Interviewer: A lysine sits amid the largely hydrophobic residues of one strand in our target, a TIR domain-containing protein from Bacteroidales.

The target sequence is: MRTYKNLRFDDDKSTIRLMQTLSQPNISVTSYRKTFYEIGKALGQLLNKKTNGNYGNTMLACASEDADWLAHGVLDAISQKEVSLAVFWNERVTLDSKTSLEYSPIIKSFVEEIKDCKTLILVKSIISTSCVVKTQLNRLINDISPKKIYIVAPVMYKDAEKSLKREFPANITEKFEFLTFAIDSERDKVHGIIPGVGGMVYPKLGLGDVLNKNRYMPEIVKERIGPIANKN

The starting minibinder, 87 residues long, is: MEELKRRLKKLADENMESGKITKFDAAEDDVVIQIDKGEAIDYVSVTYYNDVFYLNIYYITATSEKPLEELEINDQNEVYDIVKSYV

Structure prediction before any mutation:
């Protein structure tokens, strides 16, 4: 069962259609990317409403696979023009050859400097009970002290908010605001959260041919590096 | 970047038999090295873009990760020396 959030009838039919498009069978990589970008813009406009345009010094954080479409759409739509970017790469590593235990730590980051961060925006394609958002928060919260933390995803699992809040003390969780378009209550072992975002995001974005996740360099990261390097 | 990849490959090969280095993987603009630290590893990532080396080294355990290096470096010799210091 899916419950739509922050969407009203006639004003939001196009956003509901975008959400449904993610789950279409045989969606192309190009369409999946475009759909995430457009959903990102819709989430950015929701952020504008919730902040009333009052962002202050702002950081946006995401995983590398979310950077060029979902997070890019958010960045394009929010009224705050200067945003510090944080992008995190996770990689499967094996620590014990006997067990083949899968653990996906942060192994690389691109984190721009920010002074006196007021607003932290965490963007993820889907938020579940075991989510990368906790890891990103732990990595960032020790170095910055935001006044407000927006946790933003097109889809959240029904228990995701409770699960994340359990991992942090009250002085951190009181800063949380969760912004989503859908709460999904169903999952299975094969497909994960249903309808979710239509499956595993990394391969559906056309990134599954990359031999190693740390080799994907998002275009929005390149653009931030490129202008600085080209100043010479 | 090609010279740095050859130097790091040589470093990895010299340390693979002893088990100090457990992974070396290279692509056109990227190198990954895993350095054994017992119950942990140092995960080394070097990415080359726009004449800059992006060196990330993380100390990784079963339950946590900690950045050791997050550097932008122009000189390949500095990259090599830092990576070697973790071996």
């Amino acid at each position: 069962m899916r419950t739509y959030k922050n969407l009203r009838f006639d004003d939001d039919k196009s956003t509901i259609r975008l959400m449904q498009t993610l789950s279409q069978p045989n969606i192309s990589v190009t369409s999946y990317r475009k759909t995430f970008y457009e959903i990102g813009k819709a989430l950015g406009q929701l952020l504008n409403k919730k902040t009333n345009g009052n962002y202050g010094n702002t950081m946006l954080a995401c995983a590398s696979e979310d950077a060029d479409w979902l997070a890019h759409g958010v960045l394009d739509a929010i009224s705050q023009k200067e945003v510090s970017l944080a992008v995190f790469w996770n990689e499967r590593v094996t620590l014990d050859s006997k067990t083949s235990l899968e653990y996906s730590p942060i192994i690389k980051s691109f984190v721009e400097e920010i002074k006196d961060c007021k607003t932290l925006i965490l963007v993820k394609s889907i938020i579940s009970t075991s989510c990368v958002v906790k890891t990103q928060l732990n990595r960032l919260i020790n170095d910055i002290s935001p006044k407000k933390i927006y946790i933003v995803a097109p889809v959240m699992y029904k228990d995701a908010e409770k699960s994340l809040k359990r991992e942090f003390p009250a002085n951190i969780t009181e800063k949380f605001e969760f912004l989503t378009f859908a709460i999904d209550s169903e999952r299975d072992k094969v497909h994960g959260i249903i309808p979710g975002v239509g499956g595993m995001v990394y391969p559906k974005l056309g990134l599954g041919d990359v031999l190693n996740k740390n080799r994907y360099m998002p275009e929005i990261v390149k653009e931030r590096i490129g202008p600085i390097a080209n100043k010479n | 970047m090609e010279e740095l990849k050859r130097r790091l490959k040589k470093l990895a090969d010299e340390n693979m038999e002893s088990g100090k280095i457990t992974k070396f993987d290279a692509a056109e603009d990227d190198v990954v090295i895993q350095i054994d630290k017992g119950e942990a590893i140092d995960y080394v990532s070097v990415t080359y873009y726009n004449d800059v080396f992006y060196l990330n080294i993380y100390y990784i355990t079963a339950t946590s990760e900690k950045p050791l290096e997050e550097l932008e470096i122009n000189d390949q010799n500095e990259v090599y020396d830092i990576v070697k210091s973790y071996v």

What surrounds that lysine?

Designer: The target's Lys108 lies on the strand running from Ile107 to Val111, and nearby loops and helices complete the site. All structures and binding outcomes here are computed predictions, not measurements.

Interviewer: The first trial is I60L. The binder's Ile60, on strand 4, rests against the target's Tyr103 and Pro105. Does the mutation sacrifice binding strength?

Designer: Yes, predicted strength falls, and the model cannot place the binder reliably. Leucine is the same size, so isoleucine's branching may matter. The starting design remains our baseline, the best so far.

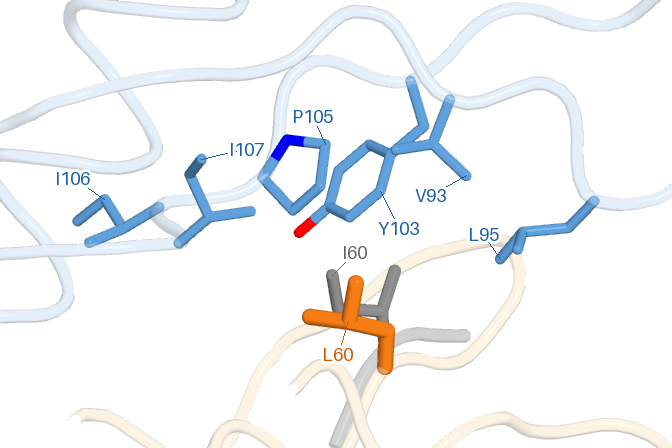
I60L near the target's Tyr103, Pro105 and Ile107, with the old side chain gray, the new one orange and target residues blue. Dashes in these pictures mark polar contacts in a single prediction; the text goes by what most predictions agree on, which may be fewer bonds.

Interviewer: The binder's Glu65, on strand 5, lies against the target's Pro105 and Ile106. Does E65S improve or worsen binding?

Designer: It improves predicted binding. Ser65 still touches Pro105 and now hydrogen-bonds to the backbone of Ile106, probably because a short hydroxyl side chain fits close to the main chain. The binder's Tyr49 and Ile60 also gain contact with the target's Met217 and Val93, respectively. E65S joins the baseline.

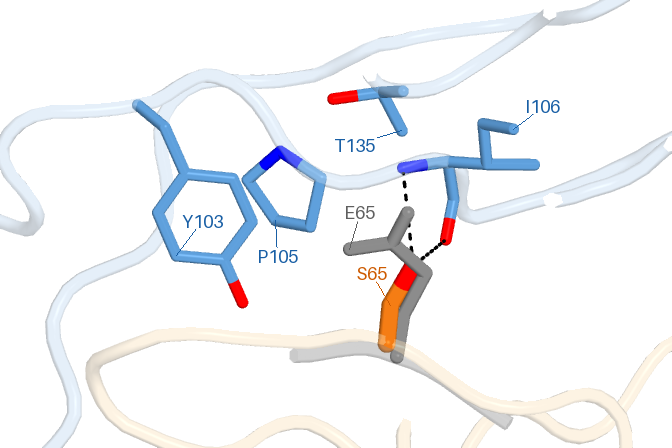
E65S beside the target's Pro105 and Ile106.

Interviewer: In the binder, Ala26 on strand 1 grazes the target's Arg215, while Tyr58 on strand 4 covers the target's Ile106, Ile107 and Lys108 and hydrogen-bonds to Ser109. Which way does A26Y/Y58V move binding?

Designer: Neither way, in the prediction, so the baseline stays. Tyr26 still only grazes Arg215, Val58 keeps just Ile107, and the binder's Asn56 and Ser65 lose their hydrogen bonds to the target backbone. The contacts don't explain why those losses are tolerated.

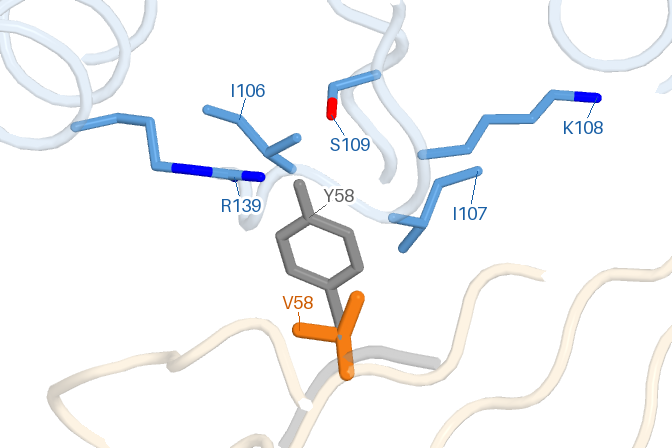
Y58V opposite the target's Ile106, Ile107, Lys108 and Ser109.

Interviewer: The binder's loop residue Thr61 hydrogen-bonds through its backbone to the target's Tyr103. What does T61F do?

Designer: It severely impairs predicted binding, leaving no dependable arrangement of the complex. The loop may be unable to hold its shape with a bulky ring there. Thr61 stays.

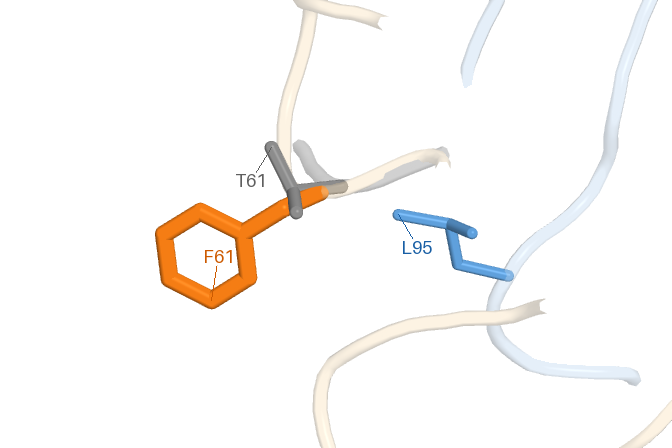
T61F near the target's Leu95.

Interviewer: The binder's Gln34, on strand 2, hydrogen-bonds to the target's Thr94 backbone, and Pro67, on strand 5, leans on the target's Arg139. Does Q34S/P67V lose or gain affinity?

Designer: It loses a great deal of predicted affinity and is dropped. The binder's placement becomes uncertain. Serine may be too short to reach Thr94, or valine may alter the local backbone, but the pair doesn't separate these possibilities.

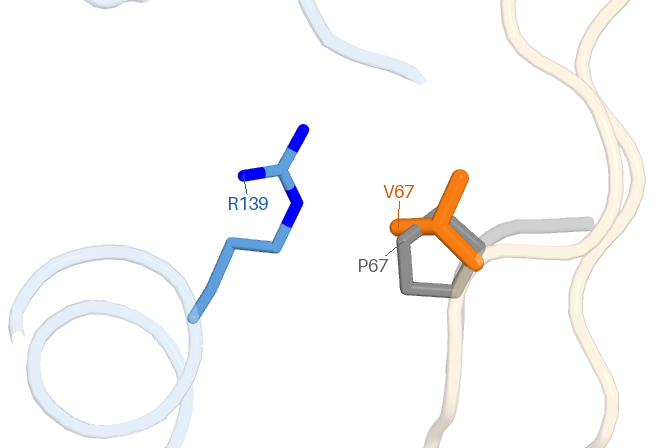
P67V beside the target's Arg139.

Interviewer: I60L returns, now on the baseline carrying Ser65, where the binder's Ile60 touches the target's Val93 and Pro105. How does it stack up?

Designer: Behind the baseline in predicted binding, so it isn't kept. Leu60 touches the same residues, but the binder's Ser65 loses its hydrogen bond and Tyr49 leaves the target's Ile225. The different branching may shift how the binder sits.

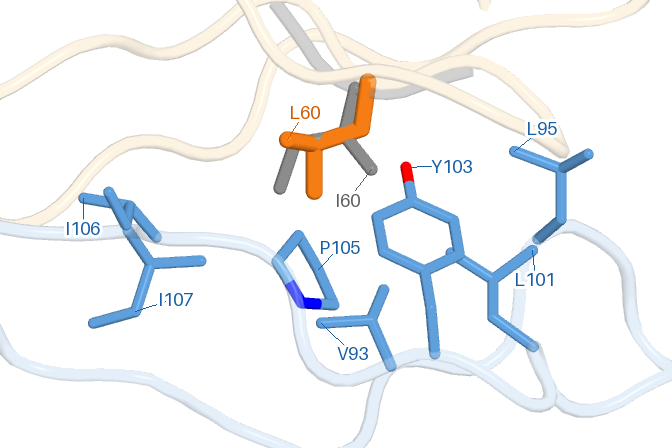
I60L among the target's Val93, Tyr103 and Pro105.

Interviewer: The binder's Asn56, on strand 4, contacts the target's Lys108 and hydrogen-bonds to the Ser109 backbone. Glu70, on binder strand 5, also bonds to Ser109 and forms a salt bridge with the target's Arg139. Does N56Y/E70W sacrifice strength?

Designer: Yes, predicted strength drops sharply, and no reliable complex emerges. Large aromatics plausibly crowd this polar network, though neither mutation can be blamed alone. Both are discarded.

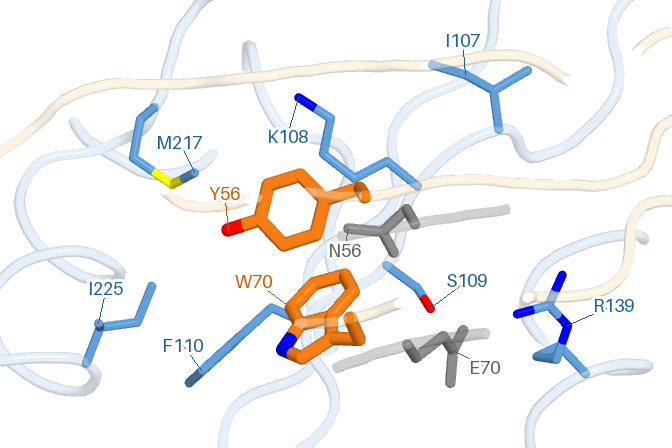
N56Y/E70W around the target's Lys108, Ser109, Phe110 and Arg139.

Interviewer: The binder's loop residue Thr63 only brushes the target's Tyr103. Does T63M improve or worsen binding?

Designer: Neither; the prediction looks neutral. Met63 is just as peripheral, which probably explains it. The baseline is unchanged.

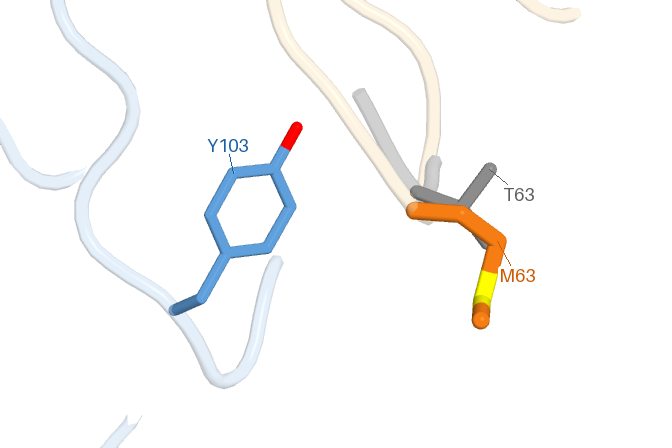
T63M near the target's Tyr103.

Interviewer: The binder's Thr47, on strand 3, hydrogen-bonds to the target's Lys108. In which direction does T47D take binding?

Designer: Upward, by a large predicted margin. Asp47 forms a salt bridge with Lys108 and touches the target's Met217. The binder's Asn50 gains hydrogen bonds to the target backbone at Lys222 and Ile225, as does Tyr54 at Ser109, although the binder's Tyr49, Ile60 and Ser65 give up some packing. Matching the lysine's positive charge likely outweighs those losses. T47D is carried forward.

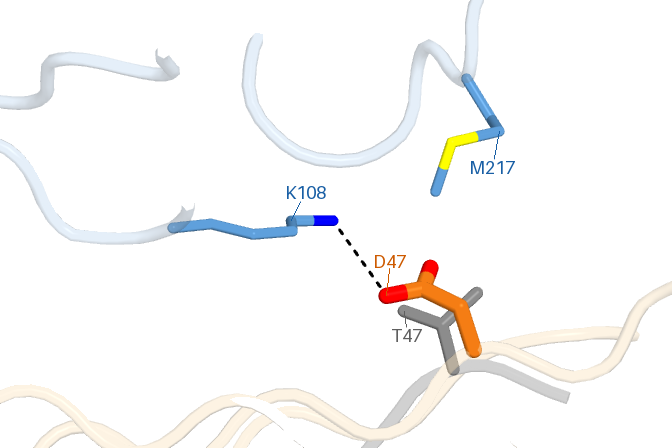
T47D beside the target's Lys108 and Met217.

Interviewer: Tyr49, on binder strand 3, rests on the target's Met217 and Lys222. Glu72, on binder strand 5, touches the target's Ile225 and hydrogen-bonds to the Gly226 backbone. Explain what Y49F/E72I does.

Designer: It enhances predicted binding. Phe49 keeps tyrosine's partners and adds Ile225, while Ile72 meets the target's Ile225 and Ile228. The binder's Asn50 loses its bond to Ile225. Nonpolar side chains seem to suit this hydrophobic patch, though the credit belongs to the pair. Both enter the baseline.

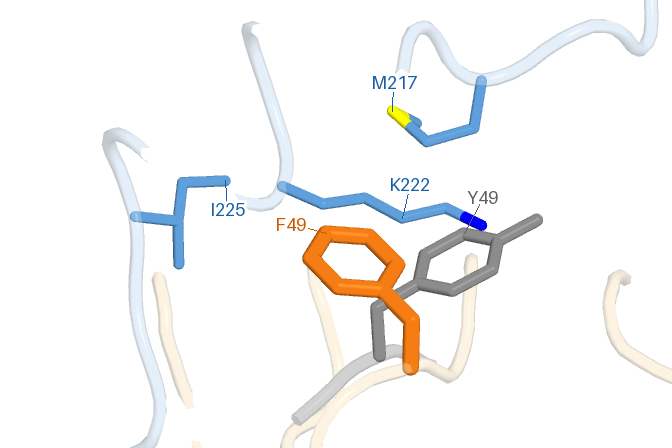
Y49F among the target's Met217, Lys222 and Ile225.

Interviewer: The binder's Ser65 still hydrogen-bonds to the target's Ile106 backbone. Does S65Y lose or gain affinity?

Designer: Computed affinity falls steeply. Tyr65 contacts the target's Pro105, Ile106 and Thr135 and bonds to the Thr135 backbone. However, the binder's Tyr58 loses its packing against Ser109 and its hydrogen bond to Arg139, and Ile60 leaves the target's Ile107. The ring may wedge the surfaces apart, so Ser65 stays.

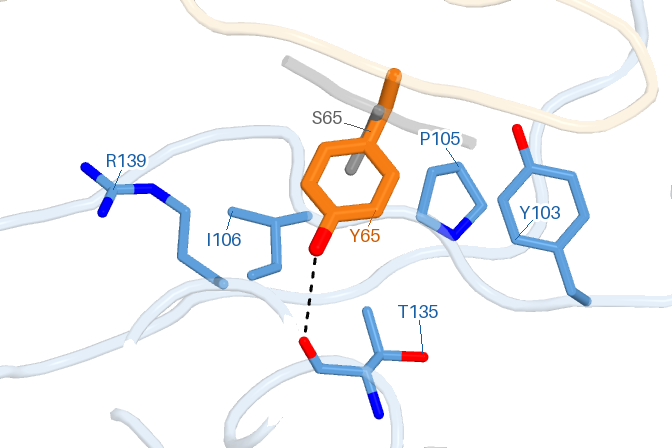
S65Y near the target's Pro105, Ile106 and Thr135.

Interviewer: The binder's Asp47 pairs with the target's Lys108 and touches Met217, while Ile72 sits against the target's Ile225 and Ile228. How does D47R/I72V compare with the baseline?

Designer: Far behind in predicted binding, with no trustworthy placement, so it is set aside. Repulsion between arginine and Lys108 would fit the T47D result, but the smaller valine may contribute too.

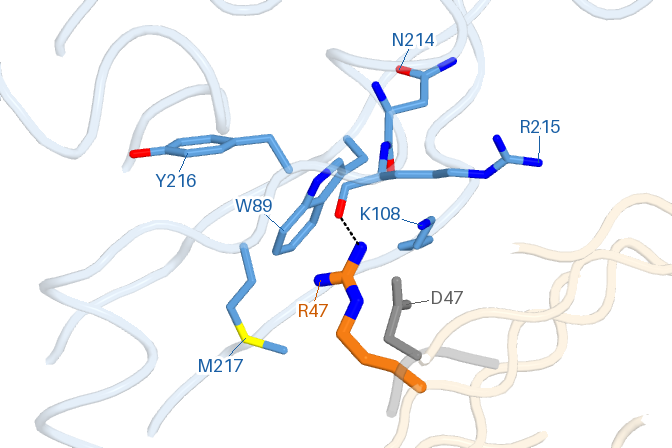
D47R near the target's Lys108, Arg215 and Met217.

Interviewer: Asp30, on binder strand 2, forms a salt bridge with the target's Arg215. Tyr43, on binder strand 3, hydrogen-bonds to the target's Glu91 and touches Val93 and Ile107. Does D30S/Y43H sacrifice strength?

Designer: No, predicted strength is preserved, though the baseline stays as it is. Ser30 hardly reaches Arg215, and His43 retains only Ile107. Perhaps the lost contacts add little, or the binder's Asp25, which also pairs with Arg215 in the baseline, partly compensates.

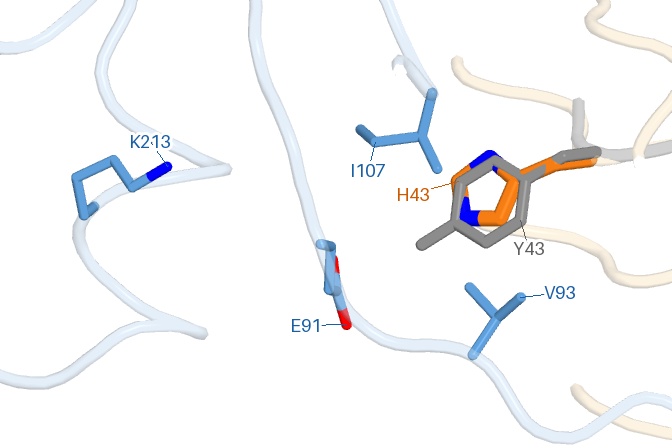
Y43H beside the target's Glu91, Val93 and Ile107.

Interviewer: Back to the binder's Thr61 and its backbone bond to the target's Tyr103. Does T61L improve or worsen binding?

Designer: It worsens predicted binding and isn't kept. That bond survives, but the binder's Gln34 loses its bond to the target's Thr94. Together with T61F, this suggests that larger hydrophobic residues disturb the loop.

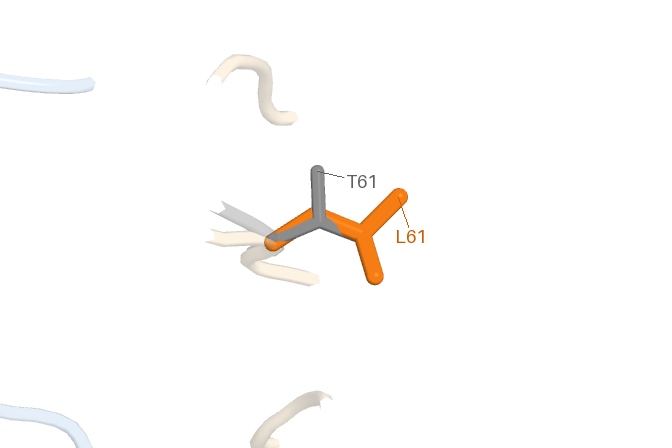
T61L, with no target residue close enough to be drawn.

Interviewer: The binder's Ile60 now lies against the target's Pro105 and Ile107, and Thr63 skims the target's Tyr103. Which way does binding go with I60Y/T63I?

Designer: Sharply downward in the prediction, so the baseline holds. Both positions keep their contacts, and the binder's Tyr54 gains the target's Met217. But the binder's Gln34, Ile41 and Tyr43 lose their links to the target's Thr94, Leu95 and Glu91, respectively. Tyrosine's bulk may displace that target loop, although T63I isn't tested alone.

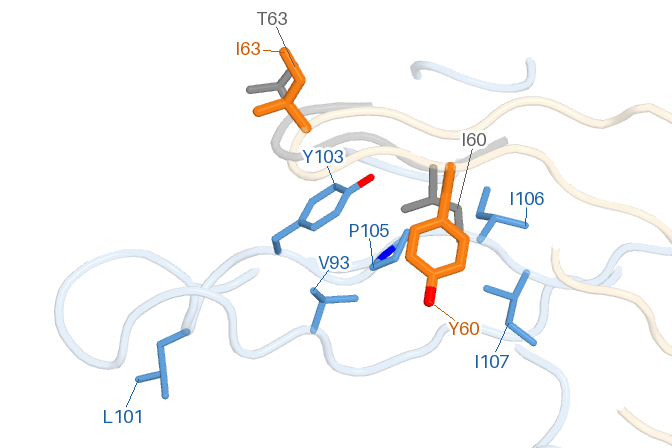
I60Y/T63I near the target's Tyr103, Pro105 and Ile107.

Interviewer: The binder's Phe49 touches the target's Met217, Lys222 and Ile225, and Ile72 touches the target's Ile225 and Ile228. What does F49Y/I72K do?

Designer: It impairs predicted binding. Tyr49 loses Ile225, while Lys72 keeps Ile225, loses Ile228 and bonds to the target's Arg224 backbone. The binder's Tyr43 gains a bond to the target's Asn214, and its Val52 reaches Ile225, but these apparently don't offset the added polarity. Neither mutation is kept.

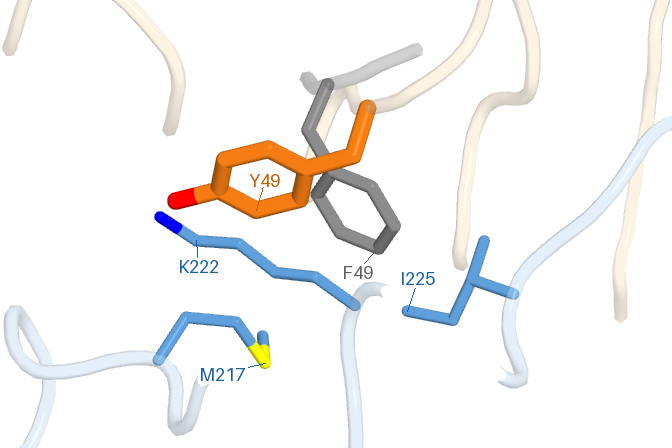
F49Y among the target's Met217, Lys222 and Ile225.

Interviewer: Which design ranks best overall?

Designer: The one carrying T47D/Y49F/E65S/E72I, which is predicted to bind far better than the start and has a confidently modelled interface.

Its sequence is: MEELKRRLKKLADENMESGKITKFDAAEDDVVIQIDKGEAIDYVSVDYFNDVFYLNIYYITATSSKPLEELIINDQNEVYDIVKSYV

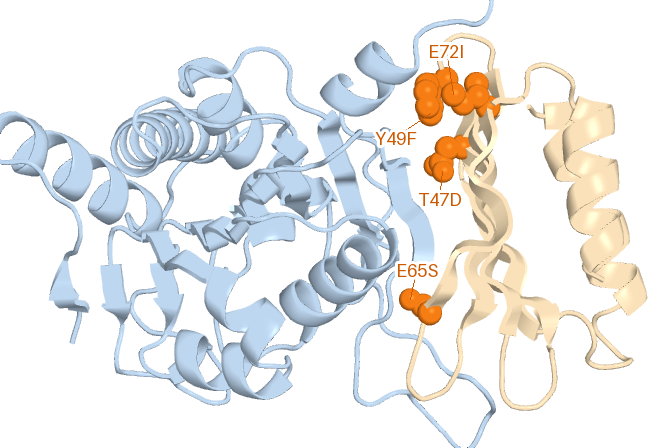
The whole final complex, with the target pale blue, the binder pale orange and the T47D/Y49F/E65S/E72I side chains as orange spheres.

Interviewer: So what does this target want from a binder?

Designer: The predictions favor aspartate at binder position 47, facing the target's Lys108, and a small hydrogen-bonding serine at 65, beside the target's Ile106 backbone. They favor nonpolar residues at 49 and 72, tested only together, over the patch around the target's Ile225. They also prefer the beta-branched Ile60 and Thr61 to every replacement tried.

The binder's Tyr54, Asn56, Tyr58 and Glu70 supply hydrogen bonds around the target's Ser109, though Tyr58 appears replaceable in the one pair tried. Binder positions 26, 30, 43 and 63 also show some tolerance.

The predictions argue against bulky residues at 61 and 65 and, on evidence from paired mutations, against positive charge at 47, aromatics at 56, 60 and 70, and replacing Gln34 and Pro67 together. Above all, they favor side chains that suit their patch of the target without unseating their neighbors.